# Reading side-chain swaps in a nanobody against an anti-sigma factor antagonist

The starting design is a nanobody of 113 residues, modelled against an anti-sigma factor antagonist from Acidimicrobiales, or possibly one domain of it. All structures and binding changes here come from computer prediction, with nothing measured at the bench.

Target: MSDELSRPALLDVTVDRGATSTTILLAGDLDPATAPTLAAAIDEVVADPTVDALVLDLAGLAFVDSSGLRAFVTAREALADRGTGLVLRNPSPNTRRLLDITGLGEIIAVE

Starting nanobody: QVQLQESGGGLVQAGGSLRLSCAASGNTFSDDAYGWYRQAPGKEREFVAAILDDGFTNYADSVKGRFTISRDNAKNTVYLQMNSLKPEDTAVYYCASDQSDYWGQGTQVTVSS

Predicted complex (target, then binder):
């Protein structure tokens, strides 16, 4: 199935930069139409060598699928190269289940 | 809802191979994420392998290079090819989906030395 432009795909991405850690707050749906928006925000944080930790705050995330999980894995891989931590915070029960099924909760810290 | 049925387990000598199948029925197979888990007696259930709808795979370190997860969307089936089996791989193997709340009975794999 193509990525249909008619499908509602709203994701708010807010970046809260601290001195050594950065939090990206997500609200809405993380799917194939919106995953590139998150990836771009993560890329900007990864490019900043002063960031020691990245937190993705999922409290407002209503939906996530494999495309969103791919973005999380890519972020973890990029940050691991320099020893920077990645934490997923406040997943919904549905998001937590997806992280568990895919084994990602074993390689990315979830709180 | 997705319904899952595991099969293909059995008794095999160390160094041998088995292929497990997870037949899925229900709403949408091609969009789901699937995983294999296992539970040995006296141990907690542990992650083995997962496959996403875009073909991305993830494996537990203990099985990397020996196990391969795959999917056949035409048959609504997920496979776990297990090579170079060790006695430590002895367990009941379960498949799971992000769209299913249930663990089935699983399929027993027993690897003898």
């Amino acid at each position: 199935m193509s990525d249909e432009l008619s499908r509602p795909a709203l994701l708010d991405v807010t970046v809260d930069r601290g001195a050594t850690s950065t939090t990206i707050l997500l609200a809405g749906d993380l799917d194939p139409a919106t995953a590139p928006t998150l990836a771009a925000a993560i890329d900007e944080v990864v490019a900043d060598p002063t960031v020691d930790a990245l937190v993705l705050d999922l409290a407002g995330l209503a939906f996530v699928d494999s495309s969103g999980l791919r973005a999380f894995v890519t972020a973890r891989e990029a940050l691991a190269d320099r020893g920077t931590g990645l934490v997923l915070r406040n997943p919904s029960p549905n998001t937590r289940r997806l992280l568990d099924i895919t084994g990602l909760g074993e390689i990315i810290a979830v709180e | 809802q997705v319904q899952l049925q595991e099969s293909g387990g059995g008794l095999v000598q160390a160094g041998g191979s088995l292929r497990l199948s997870c037949a899925a029925s229900g709403n949408t197979f091609s969009d789901d994420a699937y995983g294999w888990y296992r539970q040995a007696p006296g141990k907690e259930r542990e992650f083995v392998a997962a496959i996403l709808d875009d073909g991305f795979t993830n494996y537990a370190d203990s099985v990397k290079g020996r196990f391969t997860i795959s999917r056949d969307n035409a048959k609504n089936t997920v496979y776990l090819q297990m090579n170079s089996l060790k006695p430590e791989d002895t367990a009941v193997y379960y498949c799971a989906s992000d769209q299913s709340d249930y663990w089935g009975q699983g399929t027993q794999v027993t690897v003898s030395s």

Numbering runs sequentially along each chain, without an antibody scheme. The nanobody's CDR2 loop lies against target Ser66, Arg70, Val73 and Thr102, while CDR3 meets target Arg97 and Leu98. Framework residues Tyr37 and Phe47 cover the target around Ile101 to Gly103. Every swap is made in the nanobody, and each mutant is compared with the working design, the best one so far.

## Ile for Ala33, Val for Asp53

What comes of isoleucine in place of Ala33 and valine in place of Asp53? In CDR1, Ala33 only grazes target Leu98, Ile101 and Thr102; in CDR2, Asp53 hydrogen-bonds to target Ser66.

The pair is predicted to be beneficial and becomes the working design. Ile33 packs against target Ser66, which Val53 merely brushes. Better filling may outweigh the lost bond, though neither swap is tested alone.

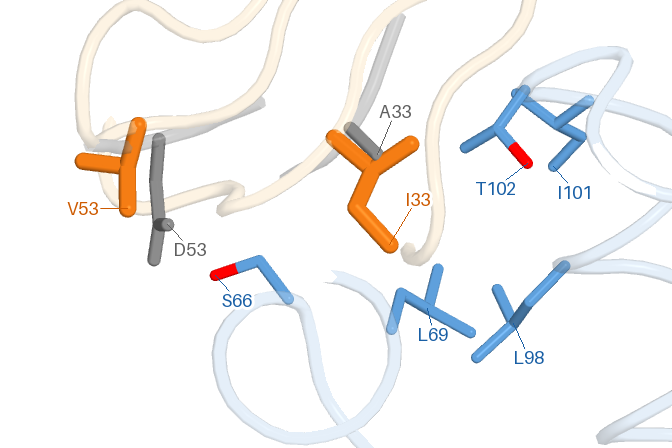
Positions 33 and 53 change to isoleucine and valine near target Ser66, Ile101 and Thr102, with old side chains gray, new ones orange and target residues blue. In every panel, a dashed line is a polar contact in that particular model; the text goes by what most predictions agree on, which may be fewer bonds.

## Ala for Gly35, Gly for Asn58

How does alanine in place of Gly35 fare alongside glycine in place of Asn58? Gly35, in CDR1, hardly reaches target Ile101, while Asn58, in CDR2, hydrogen-bonds to the backbone of target Thr102.

By the model, this mutant is far less likely to bind and has no reliable placement. Removing the bonding amide could be responsible, as could crowding at 35.

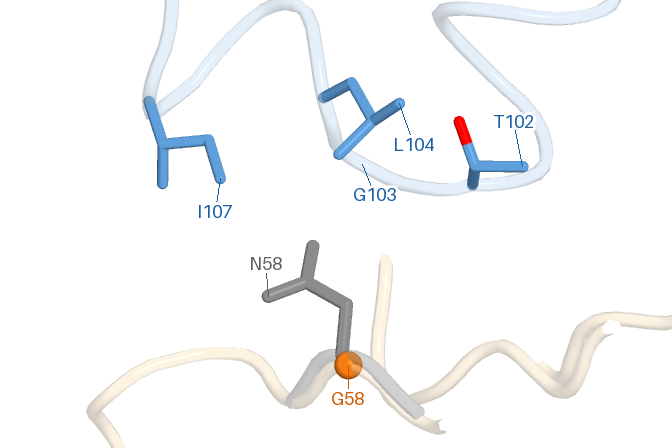
Glycine in place of Asn58, overlaid on the earlier pose near target Thr102 and Gly103.

## Asn for Thr28, Tyr for Phe56

Does asparagine in place of Thr28, with tyrosine in place of Phe56, matter? Thr28, in CDR1, has no lasting target contact; Phe56, in CDR2, rests on target Arg70 and Val73.

The prediction is beneficial, and both swaps are kept. Asn28 stays clear of the target, and Tyr56 preserves the ring's contacts. Nanobody Ile33 and Leu52 now pack on target Thr102, and Val53's backbone bonds to target Ser66, suggesting a snugger fit.

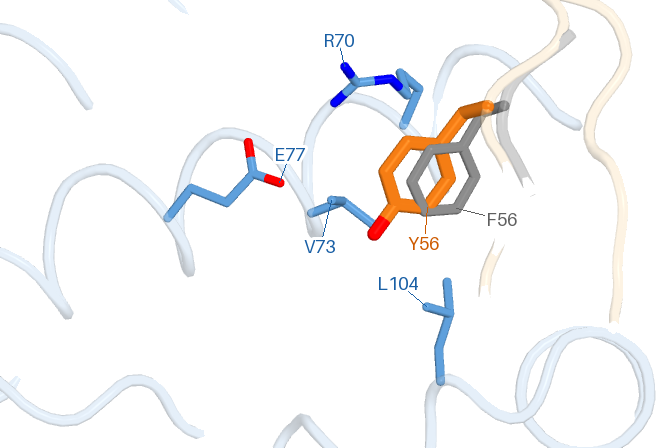
Tyrosine in place of Phe56, by target Arg70, Val73 and Glu77.

## Ala for Ile33, Ile for Asp101

What about alanine in place of Ile33 and isoleucine in place of Asp101? Ile33 packs on target Ser66 and Thr102, and Asp101, in CDR3, forms a salt bridge with target Arg97.

The combination is predicted to be strongly deleterious. Both new side chains barely reach those partners, so lost packing and lost charge pairing may each contribute.

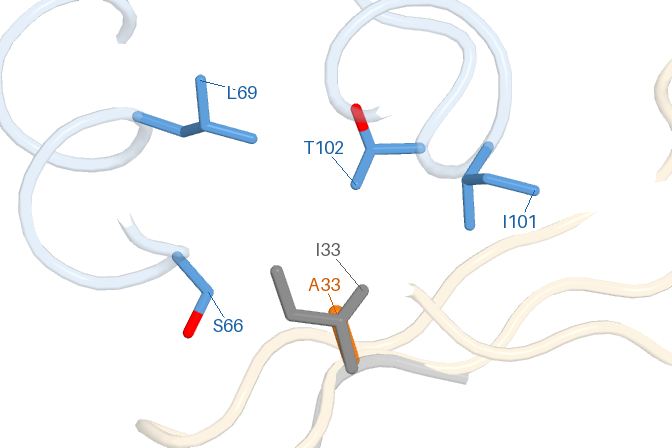
Alanine in place of Ile33, by target Ser66 and Thr102.

## Pro for Ile33, Glu for Asp54

How does the model treat proline in place of Ile33 and glutamate in place of Asp54? Ile33 touches target Ser66 and Thr102; Asp54, in CDR2, makes a salt bridge with target Arg70.

Binding becomes much less likely in the prediction. Pro33 meets target Leu98 and Thr102, Glu54 finds no stable partner, and nanobody Val53 and Asn58 each lose a hydrogen bond. Proline may be reshaping the loop.

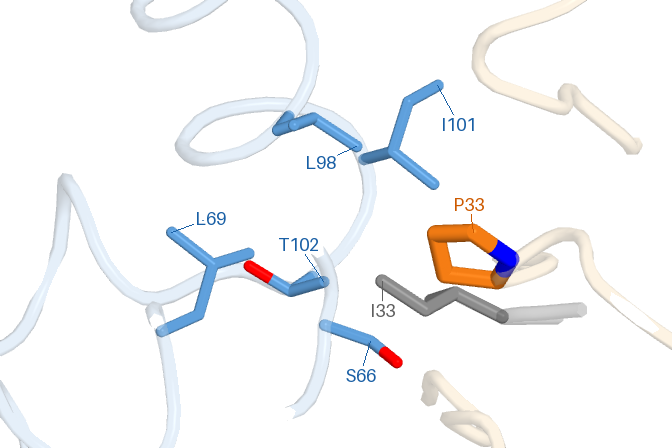
Proline in place of Ile33, by target Ser66, Leu98 and Thr102.

## Asn for Tyr56, Thr for Ser97

What follows from asparagine in place of Tyr56 and threonine in place of Ser97? Tyr56 lies on target Arg70 and Val73, while Ser97, in CDR3, skims target Arg97 and Ile101.

The predicted effect is severely deleterious, with no trustworthy pose. Losing the broad ring is a plausible cause, but the threonine cannot be cleared.

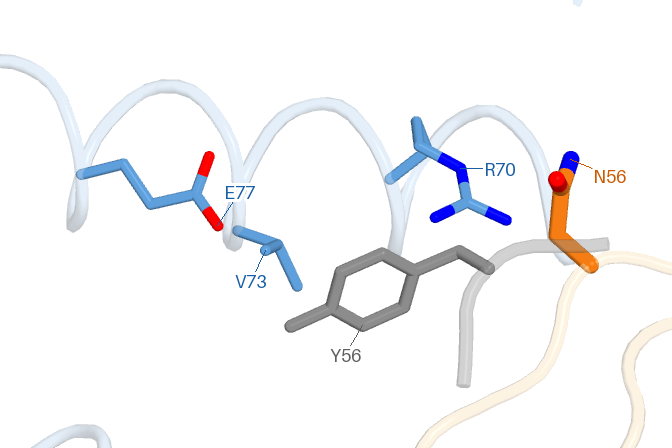
Asparagine in place of Tyr56, by target Arg70 and Val73.

## Asn for Leu52

What does asparagine in place of Leu52 do alone? This CDR2 leucine packs against target Arg70 and Thr102.

The mutant is much less likely to bind, by the model, which cannot place it confidently. The two side chains are similar in size, so the site probably needs leucine's nonpolar surface.

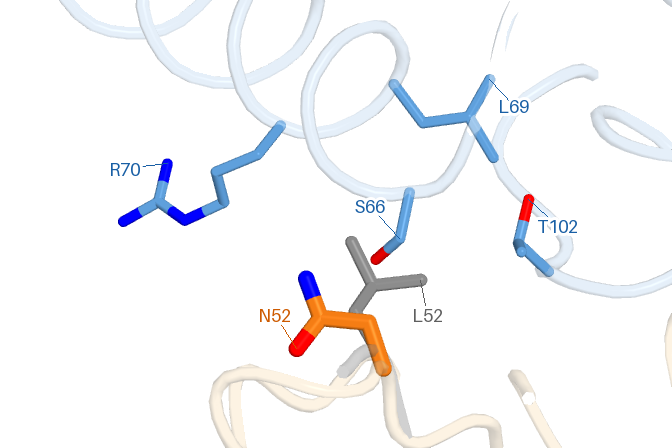
Asparagine in place of Leu52, overlaid on the earlier pose near target Arg70 and Thr102.

## Val for Ala50, Leu for Asp101

Where do valine in place of Ala50 and leucine in place of Asp101 lead? Ala50, in CDR2, sits against target Thr102, and Asp101 pairs with target Arg97.

They are predicted to be highly deleterious. Val50 still touches target Thr102, but nanobody Leu52 no longer does, and Leu101 has no steady contact. The missing salt bridge is again a suspect, along with extra bulk at 50.

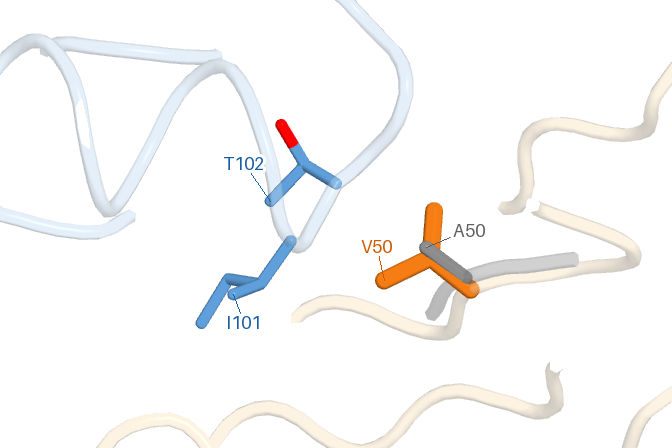
Valine in place of Ala50, by target Ile101 and Thr102.

## Pro for Ala50, Pro for Leu52

What happens with proline in place of both Ala50 and Leu52? Each touches target Thr102, and Leu52 also meets target Arg70.

Predicted binding falls sharply, and no dependable pose emerges. Proline restricts the backbone and lacks an amide hydrogen, so two could distort the strand entering CDR2.

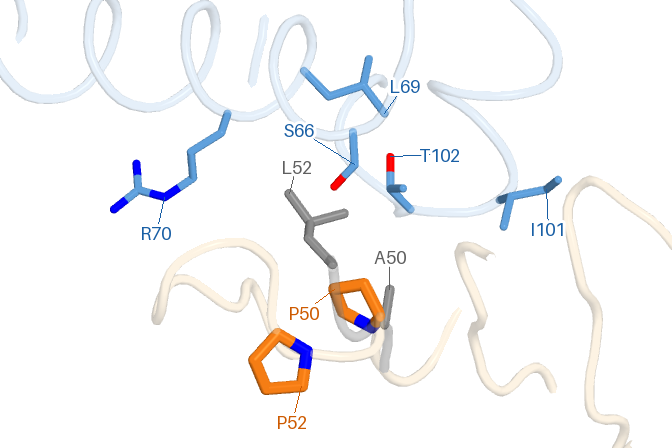
Prolines in place of Ala50 and Leu52, overlaid on the earlier pose near target Arg70 and Thr102.

## Thr for Asn58, Asp for Ser100

How about threonine in place of Asn58 and aspartate in place of Ser100? Asn58 bonds to the backbone of target Thr102 and Gly103; Ser100, in CDR3, grazes target Arg97.

This mutant is predicted to be deleterious. Thr58 keeps only the bond to target Thr102, perhaps because it is shorter, and Asp100 forms no salt bridge. A new bond from nanobody Tyr56 to target Glu77 does not rescue it.

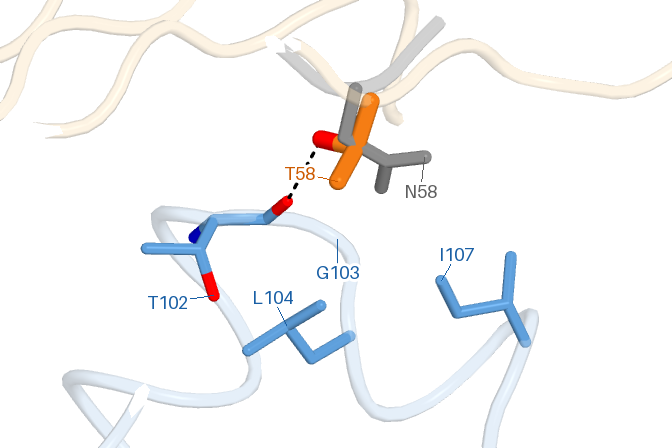
Threonine in place of Asn58, by target Thr102 and Gly103.

## Val for Asp98

What does valine in place of Asp98 change? This CDR3 residue hydrogen-bonds to target Arg97 through its backbone.

The mutant is more likely to bind, by the model, and becomes the working design. Val98 retains that bond and packs on target Ile101, while neighbouring Gln99 engages target Val64 and Asp65. Some contacts with target Thr102 and Asp100 fade, but a nonpolar side chain seems better matched to this hydrophobic patch.

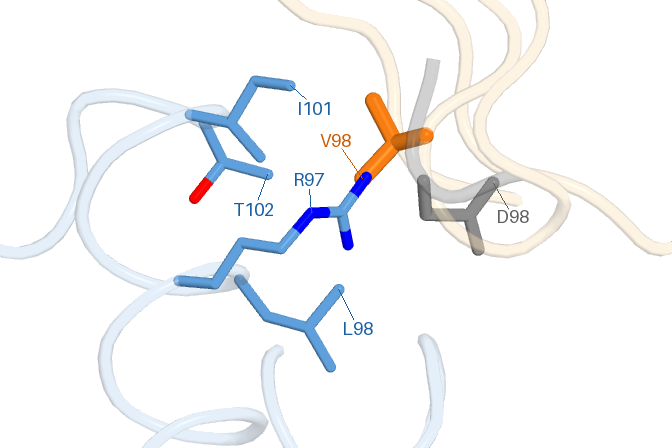
Valine in place of Asp98, by target Arg97, Leu98 and Ile101.

## Ser for Asp54

What is the effect of serine in place of Asp54, which packs on target Arg70 and forms a salt bridge with it?

The swap is predicted to be about neutral and is not adopted. Ser54 keeps the packing without the charge, so this bridge appears dispensable. That points toward proline in the earlier Pro33 and Glu54 mutant.

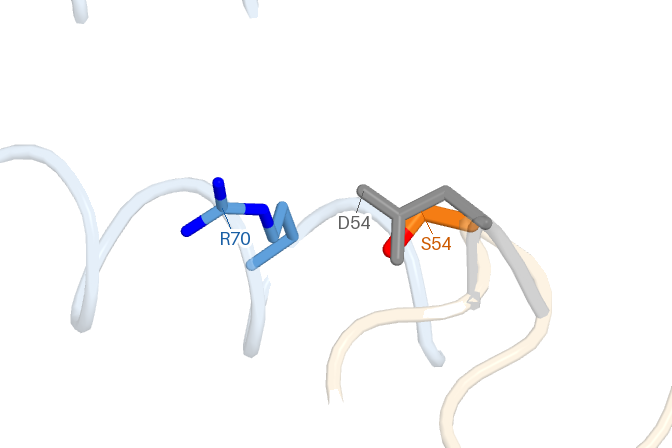
Serine in place of Asp54, by target Arg70.

## Leu for Ile33, Met for Asn58

How do leucine in place of Ile33 and methionine in place of Asn58 compare? Ile33 contacts target Ser66; Asn58 bonds to target Thr102 and Gly103 and now touches target Leu104.

The model finds binding far less likely. Leu33 still meets target Ser66 and Met58 meets target Leu104, but the hydrogen bonds vanish. Their loss may explain the drop, though leucine's shape could contribute.

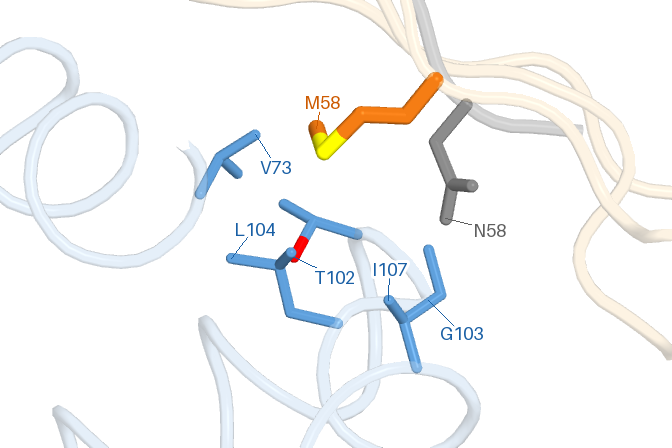
Methionine in place of Asn58, by target Thr102, Gly103 and Leu104.

## Glu for Asp32, Asp for Val98

What results from glutamate in place of Asp32 and aspartate in place of Val98? Asp32, in CDR1, has no consistent target contact; Val98 packs on target Ile101 and bonds to target Arg97.

The pair is predicted to be deleterious. Glu32 remains unengaged, while Asp98 keeps the backbone bond but loses the packing, and nanobody Gln99 releases target Val64 and Asp65. This mirrors the earlier valine swap, implicating position 98.

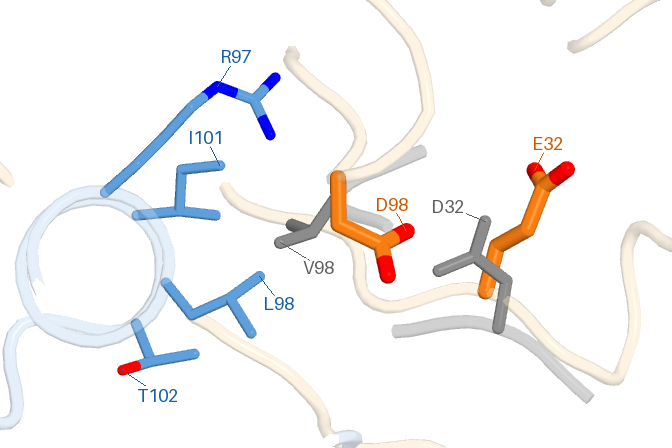
Aspartate in place of Val98 and glutamate in place of Asp32, shown with target Arg97 and Ile101.

## Tyr for Ala50, Gln for Asn58

What about tyrosine in place of Ala50 and glutamine in place of Asn58? Ala50 touches target Thr102, and Asn58 contacts target Thr102, Gly103 and Leu104.

A strongly deleterious prediction follows, without a credible pose. The ring may not fit, or the longer amide may overshoot its partners.

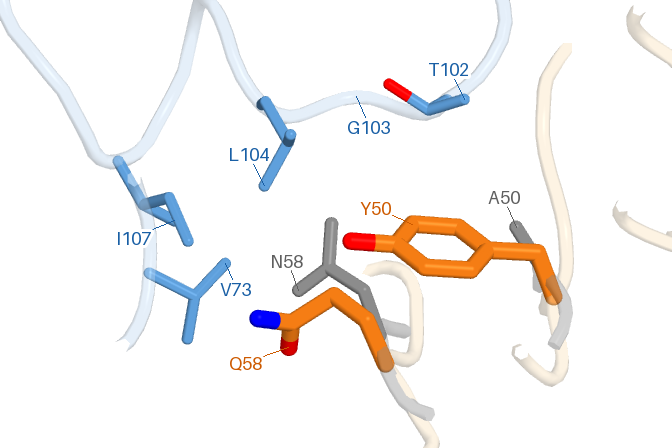
Glutamine in place of Asn58 and tyrosine in place of Ala50, by target Thr102, Gly103 and Leu104.

## Leu for Tyr56, Thr for Val98

How does leucine in place of Tyr56 do with threonine in place of Val98? Tyr56 covers target Arg70 and Val73; Val98 contacts target Arg97 and Ile101.

By the model, binding is much less likely. Leu56 keeps the same partners, while Thr98 packs on target Leu98 and Ile101 but loses the backbone bond. Nanobody Leu52 also leaves target Arg70. Leucine may substitute poorly for a flat ring, or threonine may be too polar.

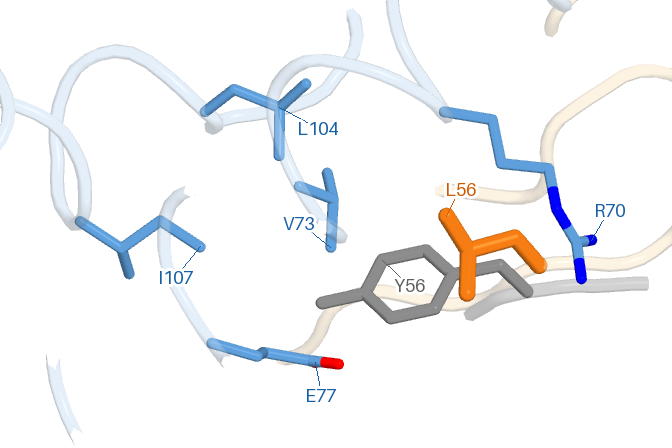
Leucine in place of Tyr56, by target Arg70 and Val73.

## Tyr for Leu52, Asp for Tyr56

What comes of tyrosine in place of Leu52 and aspartate in place of Tyr56? Both old residues lean on target Arg70, and Tyr56 also on target Val73.

The swaps are predicted to be very deleterious, leaving the pose uncertain. Position 52 may be crowded, and aspartate offers little surface for the target's valine.

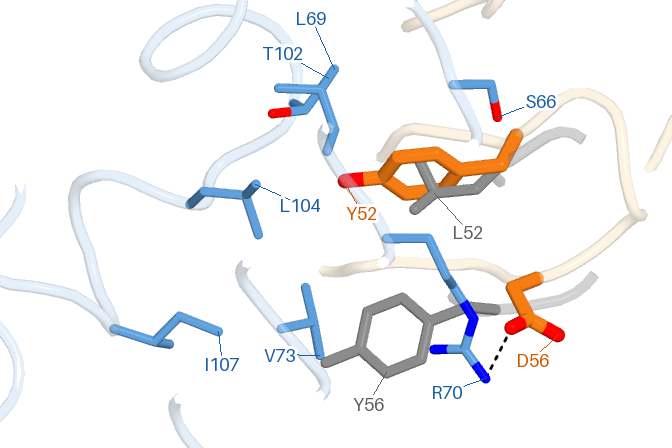
Tyrosine in place of Leu52 and aspartate in place of Tyr56, by target Arg70 and Val73.

## Leu for Asn58, Tyr for Gln99

Where do leucine in place of Asn58 and tyrosine in place of Gln99 leave things? Asn58 bonds to target Thr102 and Gly103; Gln99 bonds to the backbone of target Val64 and Ser66 and touches target Asp65.

The mutant is less likely to bind, by the model. Leu58 only packs on target Leu104, and Tyr99 keeps the bond to target Ser66 while touching target Leu98. Packing apparently fails to replace the lost hydrogen bonds.

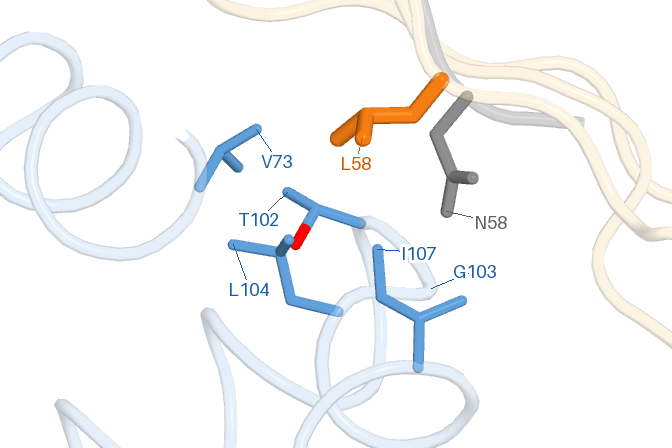
Leucine in place of Asn58, by target Thr102, Gly103 and Leu104.

## Leu for Ile33, Tyr for Leu52

What happens with leucine in place of Ile33 and tyrosine in place of Leu52? The old residues pack on target Ser66 and Arg70, respectively.

The prediction is strongly deleterious. Leu33 adds target Thr102 and Tyr52 adds target Leu69, but nanobody Val53 loses target Ser66, and Ala50 loses target Thr102. The new shapes may push CDR2 out of position.

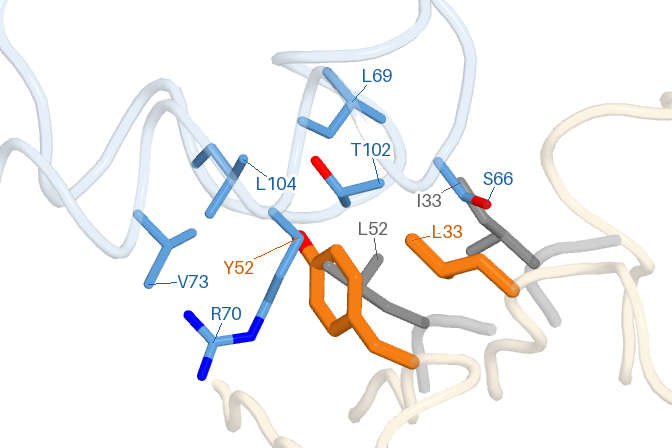
Tyrosine in place of Leu52 and leucine in place of Ile33, by target Ser66, Leu69 and Arg70.

## What this target wants

The best design overall carries Asn28, Ile33, Val53, Tyr56 and Val98. It is predicted to be far more likely to bind than the start, with a confidently modelled interface.

Final nanobody: QVQLQESGGGLVQAGGSLRLSCAASGNNFSDDIYGWYRQAPGKEREFVAAILVDGYTNYADSVKGRFTISRDNAKNTVYLQMNSLKPEDTAVYYCASVQSDYWGQGTQVTVSS

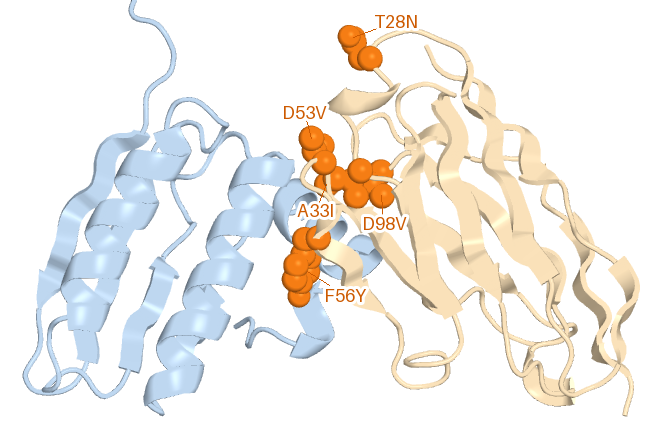
The final complex, with the target pale blue, the nanobody pale orange and side chains that differ from the start as orange spheres.

The predictions favor nonpolar side chains of moderate size against the target's helices. Single swaps support nanobody Leu52 by target Arg70 and Val98 on target Ile101. Paired swaps suggest Ile33 and Val53 at target Ser66, an aromatic ring at 56 over target Arg70 and Val73, and a small residue at 50 against target Thr102. Framework Tyr37, Phe47 and Trp103 also cover target Ile101 to Gly103 but are untested.

Among polar contacts, the predictions favor keeping nanobody Asn58 and Gln99, which bond to the target's backbone, and Asp101, which pairs with target Arg97, although none is changed alone. The charge on nanobody Asp54 appears optional.

The predictions argue against asparagine at 52 and aspartate at 98 and, less cleanly, against prolines at 33, 50 or 52, extra bulk at 50 or 52, and trading hydrogen bonds at 58 for packing.